# Reading a nanobody interface on aryl-sulfate sulfotransferase

The surface in question is mostly helical, with a little loop, and mixes charged and polar side chains with hydrophobic ones. It belongs to aryl-sulfate sulfotransferase from an Alphaproteobacteria bacterium, and the binder is a 124-residue nanobody. All structures and outcomes here are computed, not measured.

Target, possibly one domain of the protein: MPGPIKRSVTLSGHRTSISLEADFWAALQDIAAKQQQSVSTLITEIDRQRSLGDDQTPGLSSAIRLFVLHYYRNRVEDHSQDPDRQFMRNDQGN

Starting binder: QVQLQESGGGLVQAGGSLKLSCTASGLNVFLYPMGWFRQIARKKREFVASIRAGGGRTNYLDSVKGRFIISRDDAKNTLYLQMNSLKPEDTAVYYCAAAPFFQLYDRAEYYKYWGQGTQVTVSS

Predicted starting complex, target first:
């Protein structure tokens, strides 16, 4: 499996270097396409949300990986074939 | 600039239904955890419903579970609250709100963007 790929992305008029594994770049492209927006726009949105957090501000690459992880975890949980498993996880909203 | 605008409030008789809308500009409602809160007079805002970023997992105040349905339409960048079997105690100003992704929030202090509110009045 190849290591992280570094790419420059323009965010709010400034170039930012982002290092992500190929699967995460592909996931961003897929999510952006599904939302009918560019990868750059999606990353800008993730960066904005990152700065709003209460307890910590992860680096941008880390925030992107967490966004991708939660995006697909939520989709898997939403399509679960076992409703009883969903009830066991009903209090995830901490 | 982020703006959230509620609509669809009004006067309805007990047992009736209303559907609230919250149209967003400057943010994508699919990418934010979104919620509905309500406020009676000068009391604290009460959590009503929330929906996760990037998915459909929802959470509800116990007293509205089974009667209210939160949903969103990505194409219209709009959050909804379908309110069925309305009771006089559901009378309140209803607010939509957005929070940082990764979390479901049932507490108002975690929400960073808020609408102006829409009045829902349920008569006996």
């Amino acid at each position: 499996m190849p290591g992280p790929i570094k790419r420059s992305v323009t965010l709010s008029g400034h170039r930012t270097s982002i290092s992500l594994e190929a699967d995460f770049w592909a996931a961003l492209q897929d999510i952006a396409a599904k939302q009918q927006q560019s990868v750059s726009t999606l990353i800008t949105e993730i960066d904005r949300q990152r700065s709003l957090g209460d307890d910590q501000t992860p680096g941008l690459s880390s925030a992107i990986r967490l966004f991708v992880l939660h995006y697909y975890r939520n989709r898997v949980e939403d399509h679960s074939q076992d409703p009883d498993r969903q009830f066991m996880r009903n209090d995830q909203g901490n | 600039q982020v703006q959230l605008q509620e609509s669809g409030g009004g006067l309805v008789q007990a047992g009736g239904s209303l559907k609230l809308s919250c149209t967003a500009s400057g943010l994508n409602v699919f990418l934010y955890p979104m919620g509905w809160f309500r406020q009676i007079a000068r009391k604290k805002r009460e959590f009503v419903a929330s929906i996760r970023a990037g998915g459909g997992r929802t959470n509800y105040l116990d007293s509205v579970k089974g009667r209210f349905i939160i949903s969103r339409d990505d194409a219209k960048n709009t959050l909804y609250l379908q309110m069925n079997s309305l009771k006089p105690e559901d009378t309140a100003v209803y607010y939509c709100a957005a929070a940082p992704f990764f979390q479901l929030y049932d507490r108002a202090e975690y929400y960073k963007y808020w609408g102006q509110g829409t009045q829902v009045t349920v008569s006996s």

Numbering runs sequentially along each chain and follows no antibody scheme. Replacements are always in the binder, and each variant is made from and compared with the template, the best design so far. The first template is the starting binder, which the prediction cannot place reliably on the target.

## G55K

Problem: G55K adds a long, positive side chain to CDR2, where no contacts are established. How does it affect predicted recognition of the target?

Solution: Recognition is predicted to suffer. The binder's placement remains uncertain, so contacts offer no explanation.

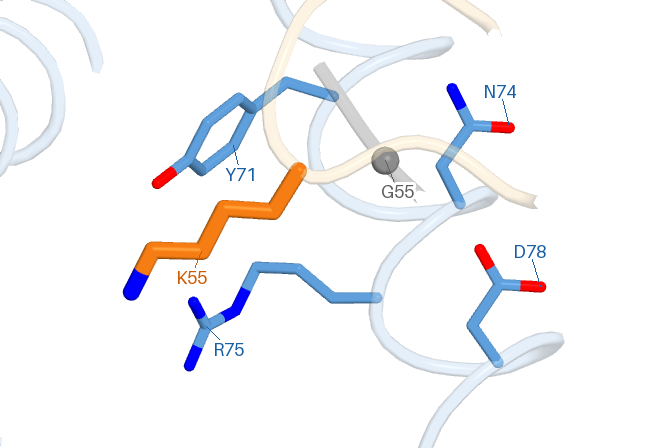
G55K near target Y71, N74, R75 and D78, with the old side chain gray, the new one orange and target residues blue, as in all close-ups. Throughout, dashed lines are the polar contacts of just the one model drawn; only those that persist from model to model count as bonds in the text.

## F102Q+K112Y

Problem: Neither of these CDR3 residues has a known partner. Does F102Q+K112Y weaken predicted binding?

Solution: Yes, it is predicted to be weaker. No dependable pose emerges, and the effects of losing a ring and trading a charge for another ring cannot be separated.

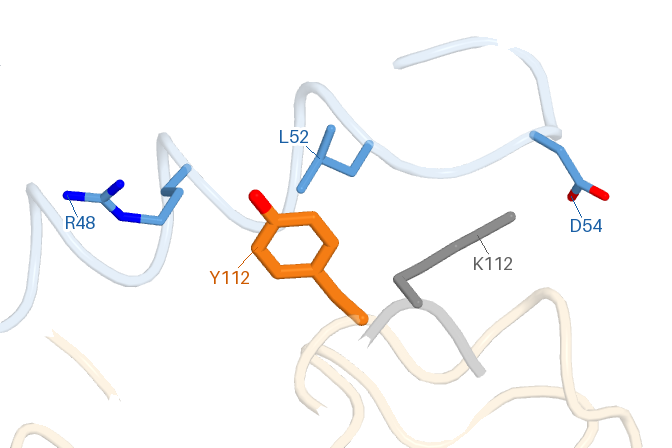
K112Y near target R48, L52 and D54.

## Y32L+P100M

Problem: Y32L+P100M puts flexible hydrophobic side chains in CDR1 and CDR3, again without known contacts. Is the predicted effect beneficial, detrimental or neutral?

Solution: Detrimental. The complex stays unresolved, leaving the cause open.

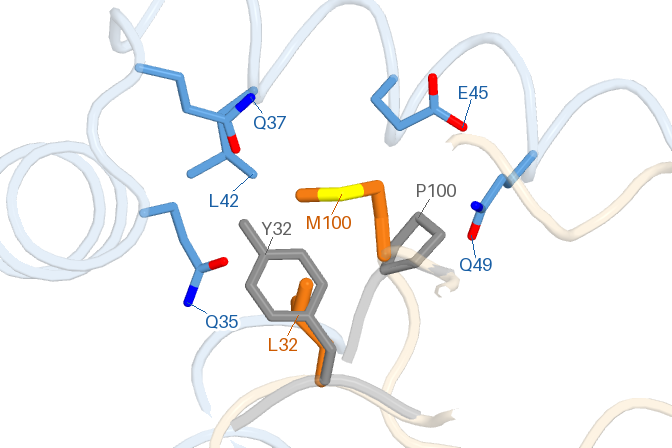
Y32L+P100M near target Q35, Q37, L42, E45 and Q49, with the old binder laid onto the new pose.

## L27R

Problem: L27R makes a hydrophobic CDR1 position, with no assigned partner, positively charged. What happens to predicted recognition?

Solution: It suffers. There is still no trustworthy interface to interpret, and the starting binder remains the template.

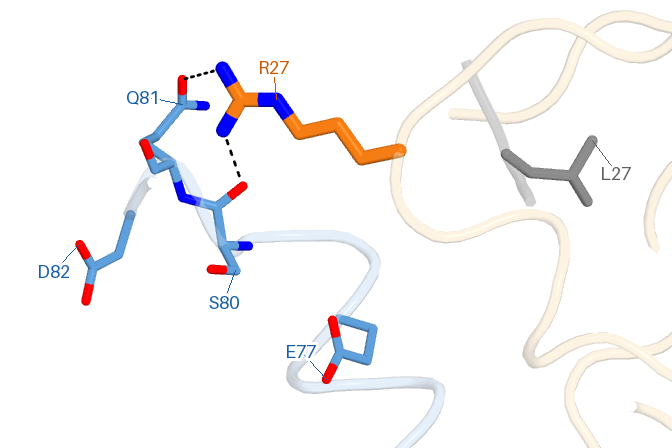
L27R near target E77, S80, Q81 and D82, with the old binder laid onto the new pose.

## R57S+Q103A

Problem: R57S+Q103A shortens a side chain in CDR2 and another in CDR3, neither with established contacts. Is the resulting binder predicted to be weaker?

Solution: No, it is predicted to be much stronger, and it becomes the template. The binder now takes a definite pose, yet its S57 only grazes target N74 and its A103 has no lasting partner. These contacts do not explain the gain. Removing bulk or charge may let the loops settle, but neither replacement can be credited alone.

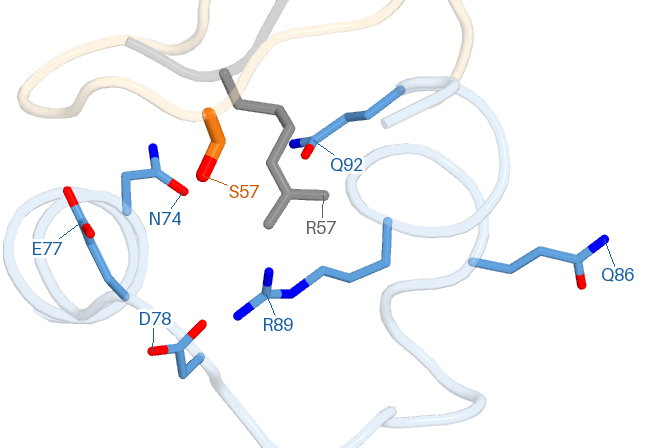
R57S near target N74, E77, D78, Q86, R89 and Q92.

## F101L+Y105E

Problem: Binder F101 nestles among target Q49, A63, L66, F67 and H70, and its backbone hydrogen-bonds to Q49. Binder Y105 makes no persistent contact. Which predicted label fits F101L+Y105E: beneficial, detrimental or neutral?

Solution: Strongly detrimental. The pose is no longer reliable. Leucine may fill this largely hydrophobic site less well than a phenyl ring, although the new charge at binder position 105 could also contribute.

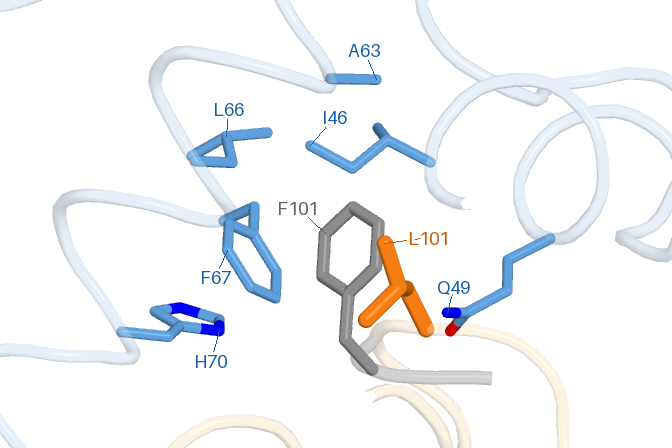
F101L near target I46, Q49, A63, L66, F67 and H70.

## G56A+S57G

Problem: Binder G56 and S57 both brush target N74. How does G56A+S57G change predicted recognition?

Solution: It looks essentially the same, and the template is kept. Both new residues form backbone hydrogen bonds to target D78. Such bonds may add little if they mostly replace bonds to water.

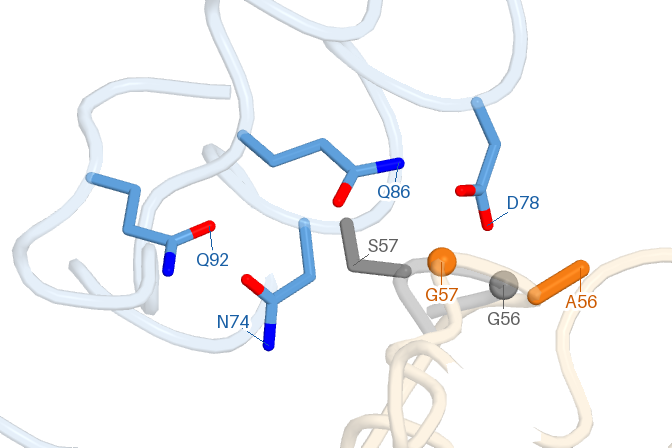
G56A+S57G near target N74, D78, Q86 and Q92.

## G54F

Problem: Binder G54, in CDR2, makes a backbone hydrogen bond to target R75. Does G54F weaken predicted binding?

Solution: No, predicted binding is stronger, and G54F joins R57S+Q103A in the template. The new ring lies against target F67, H70, Y71 and N74, and the bond to R75 goes. The pose adjusts: binder L31 moves from target F67 to E45, and binder F101 leaves target A63. The gain probably comes from covering an aromatic patch that glycine, lacking a side chain, cannot fill.

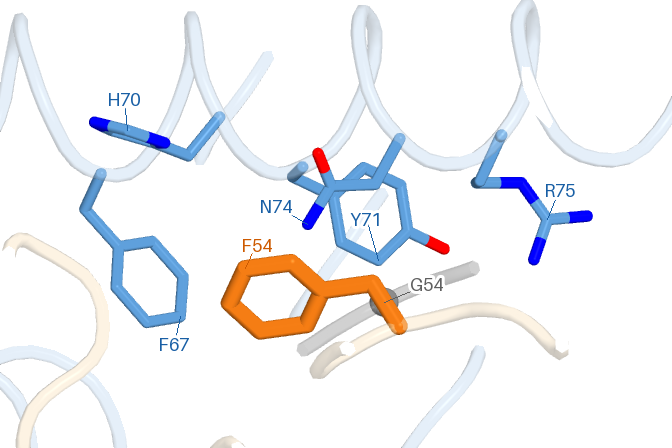
G54F near target F67, H70, Y71, N74 and R75.

## G56R+F101H

Problem: The backbone of binder G56 now bonds to target D78. Binder F101 bonds to target Q49 and rests against Q49, L66, F67 and H70. Is G56R+F101H predicted to be beneficial, detrimental or neutral?

Solution: Strongly detrimental. Binder R56 keeps the bond to D78, but H101 merely skims target G53. In the altered pose, binder F102 takes over target F67 and H70, binder Y32 loses its packing with target E45 and its bond to R48, and binder R52 leaves target N74. Histidine is plausibly too small and polar for the site despite being aromatic, though the arginine may share the blame.

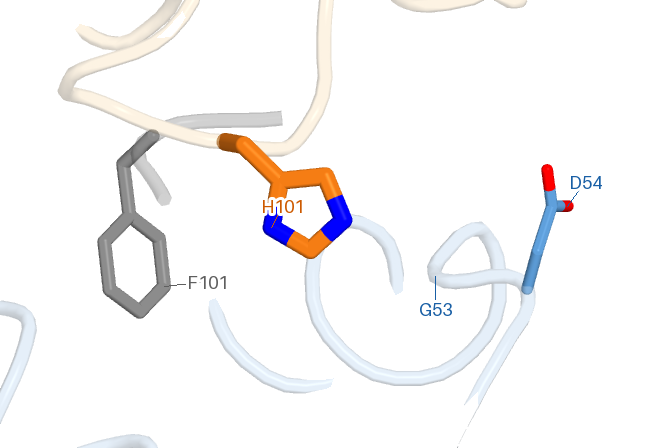
F101H near target G53 and D54, with the old binder laid onto the new pose.

## P100L

Problem: Binder P100 sits against target Q49 and L52. What does P100L do to predicted recognition?

Solution: Recognition suffers badly, and the binder can no longer be placed with confidence. Leucine is hydrophobic too, so the loss likely concerns shape. Proline is compact and restrains the backbone, which may hold the neighbouring binder F101 in position.

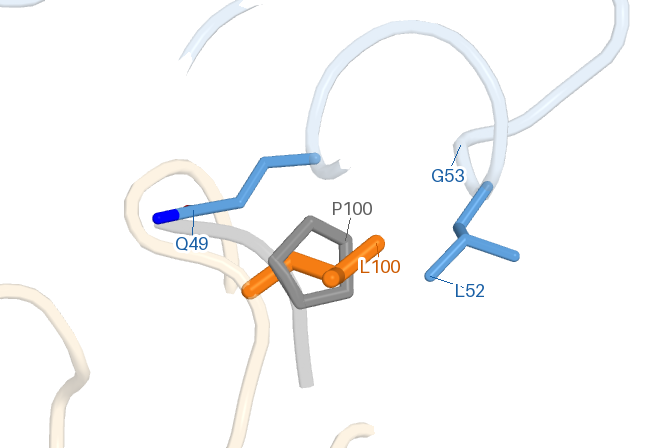
P100L near target Q49, L52 and G53.

## Y32H+S57T

Problem: Binder Y32 hydrogen-bonds to target E45 and R48 and leans on E45 and Q49, while binder S57 lightly meets target D78. Does Y32H+S57T give weaker predicted binding?

Solution: Yes, much weaker. Binder H32 bonds to target Q49 instead, and T57 bonds to target D78. The binder repositions, bringing its V2 to target L52 and its N28 to Q49. Its G26 loses a backbone bond to target R48, and its L31 loses both contact with Q35 and a backbone bond to Q49. Histidine probably cannot match the reach of tyrosine's hydroxyl, but the threonine's effect is not isolated.

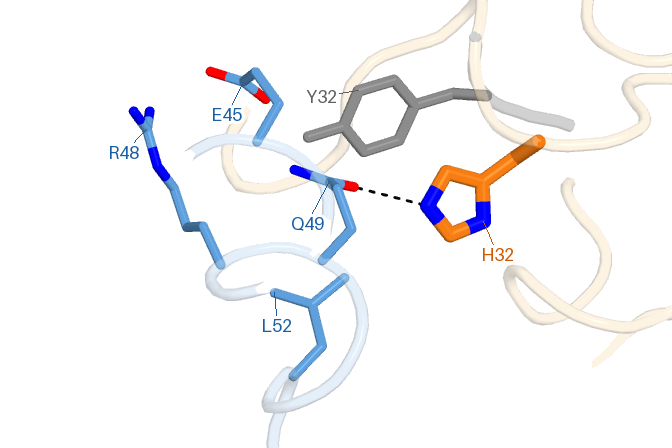
Y32H near target E45, R48, Q49 and L52.

## F30N

Problem: Binder F30, in CDR1, lies against target Q35 and Y71. Choose a predicted label for F30N: beneficial, detrimental or neutral.

Solution: Detrimental. Binder N30 hydrogen-bonds to Q35 but no longer rests on Y71. As the pose moves, binder F54 trades target H70 for Q35, and binder F102 comes off target Q49. A small amide's hydrogen bond apparently does not repay the loss of a broad ring.

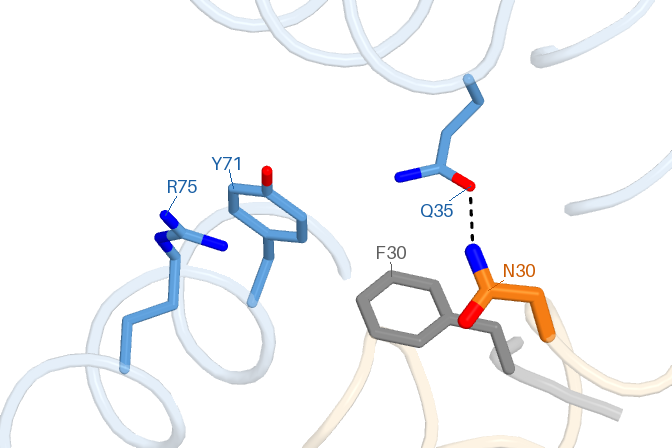
F30N near target Q35, Y71 and R75.

## F101I

Problem: Binder F101 fits against target Q49, L66, F67 and H70, with a backbone bond to Q49. How does F101I affect predicted recognition?

Solution: It suffers greatly. Binder I101 retains the backbone bond but packs only against H70. Binder F102 leaves target G53 for A63 and L66 without rescuing the design. Hydrophobicity alone seems insufficient: a short, branched side chain cannot span the site as the flat ring does.

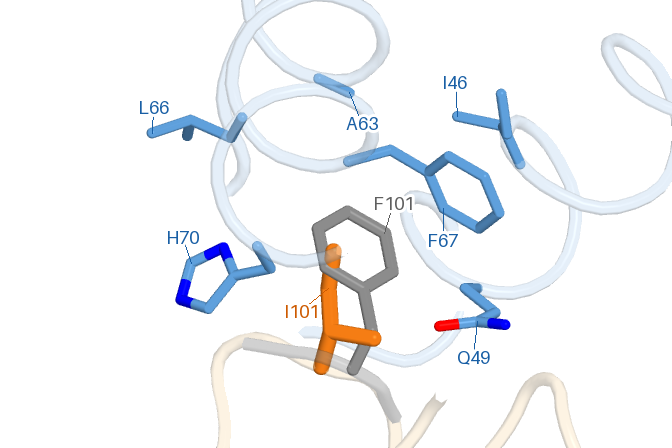
F101I near target I46, Q49, A63, L66, F67 and H70.

## P100Y+K112M

Problem: Binder P100 touches target Q49 and L52, and binder K112 also lies along L52. Is P100Y+K112M predicted to bind more weakly?

Solution: Yes, far more weakly, with no credible pose. This agrees with P100L in suggesting a need for proline's compact rigidity, although the methionine's contribution is unknown.

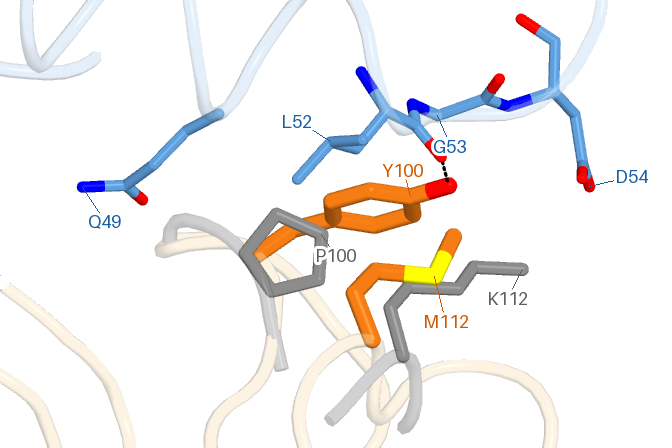
P100Y+K112M near target Q49, L52, G53 and D54.

## F101Q

Problem: F101Q puts a flexible amide where the binder's ring meets target Q49, L66, F67 and H70. Is the predicted effect beneficial, detrimental or neutral?

Solution: Strongly detrimental. Only the backbone bond to Q49 survives at this position. The pose changes, with binder F102 moving from target Q49 and G53 to L66 and H70, and binder Y32 no longer packing against target E45. Together with the leucine, histidine and isoleucine variants, this suggests that the site needs a side chain that is large, flat and nonpolar.

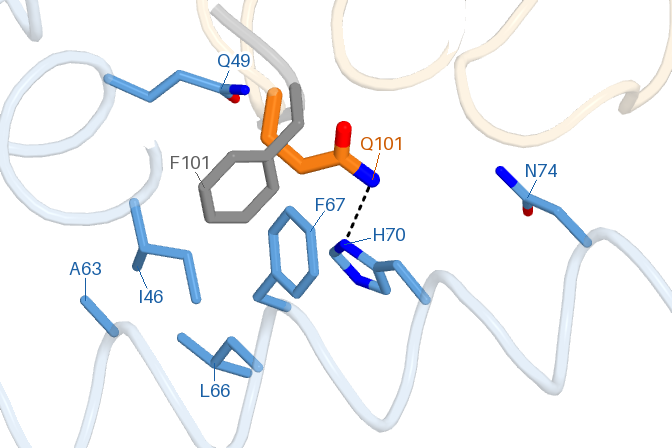
F101Q near target I46, Q49, A63, L66, F67, H70 and N74.

## F30Y+F102W

Problem: Binder F30 contacts target Q35 and Y71, and binder F102 covers target Q49, R50 and G53. What is the effect of F30Y+F102W on predicted recognition?

Solution: It looks essentially unchanged, so the template stays. Binder Y30 keeps Q35 but not Y71. Binder W102 hydrogen-bonds to the backbone of target Q49 and lies over L52 and G53, while binder L31 loses target E45. Both positions may tolerate another aromatic residue, or a gain at one may offset a loss at the other.

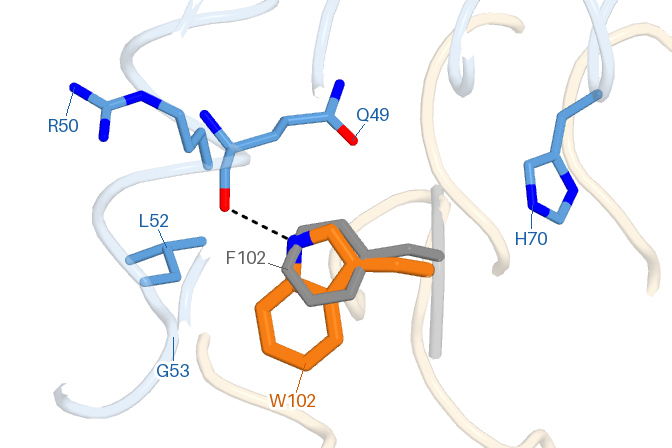
F102W near target Q49, R50, L52, G53 and H70.

## F30L+F54L

Problem: Binder F30 meets target Q35 and Y71, and binder F54 meets target F67, H70, Y71 and N74. Does F30L+F54L weaken predicted binding?

Solution: Yes, it is predicted to be weaker. Binder L30 only brushes target Q35 and Q37. Binder L54 contacts target Q35, F67 and Y71 and makes a backbone bond to R75, but gives up H70 and N74. In the displaced pose, binder F101 regains target A63, binder L31 leaves target Q35, and binder Y32 loses its packing with target E45 and its bond to R48. Leucines probably cover this surface less well than rings, though their separate effects are unknown.

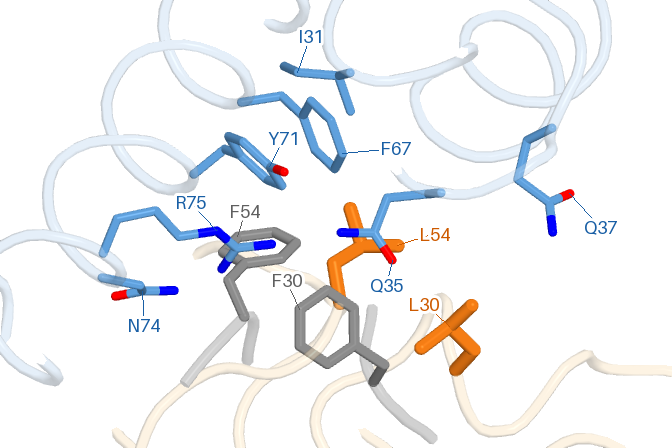
F30L+F54L near target I31, Q35, Q37, F67, Y71, N74 and R75.

## What this target wants from a binder

The best design carries G54F+R57S+Q103A. It has a confidently modelled interface and is predicted to bind far better than the starting binder.

Final binder: QVQLQESGGGLVQAGGSLKLSCTASGLNVFLYPMGWFRQIARKKREFVASIRAFGGSTNYLDSVKGRFIISRDDAKNTLYLQMNSLKPEDTAVYYCAAAPFFALYDRAEYYKYWGQGTQVTVSS

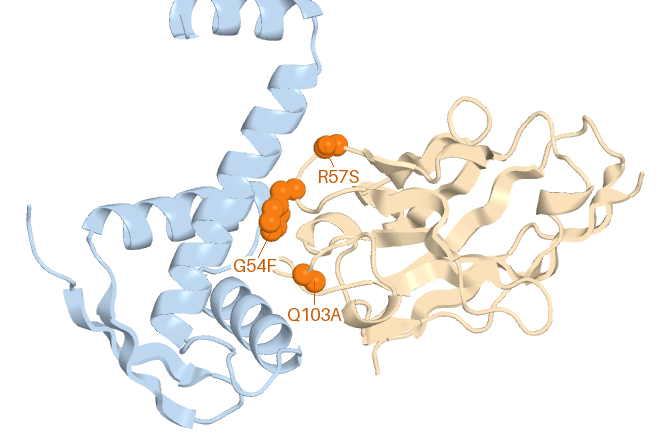
The whole final complex, with the target pale blue, the binder pale orange and side chains that differ from the start as orange spheres.

The predictions favor aromatic rings over the target's hydrophobic patch. Binder F101 covers target L66, F67 and H70, and binder F54 extends that cover to Y71 and N74. Beside them, binder position 30 does best with a ring against target Q35. Binder position 100 favors proline against target Q49 and L52, while position 102 appears to accept phenylalanine or tryptophan.

Polar contacts border this core. Binder Y32 bonds to target E45 and R48, and the backbones of binder L31 and F101 bond to target Q49. Binder R52 forms a salt bridge with target E77, though no variant tests its value. Serine at binder position 57 and alanine at 103 are favored as a pair, despite touching little.

The predictions argue against smaller or polar substitutes for binder F101, bulkier residues in place of P100, and giving up a well-seated ring for a new hydrogen bond.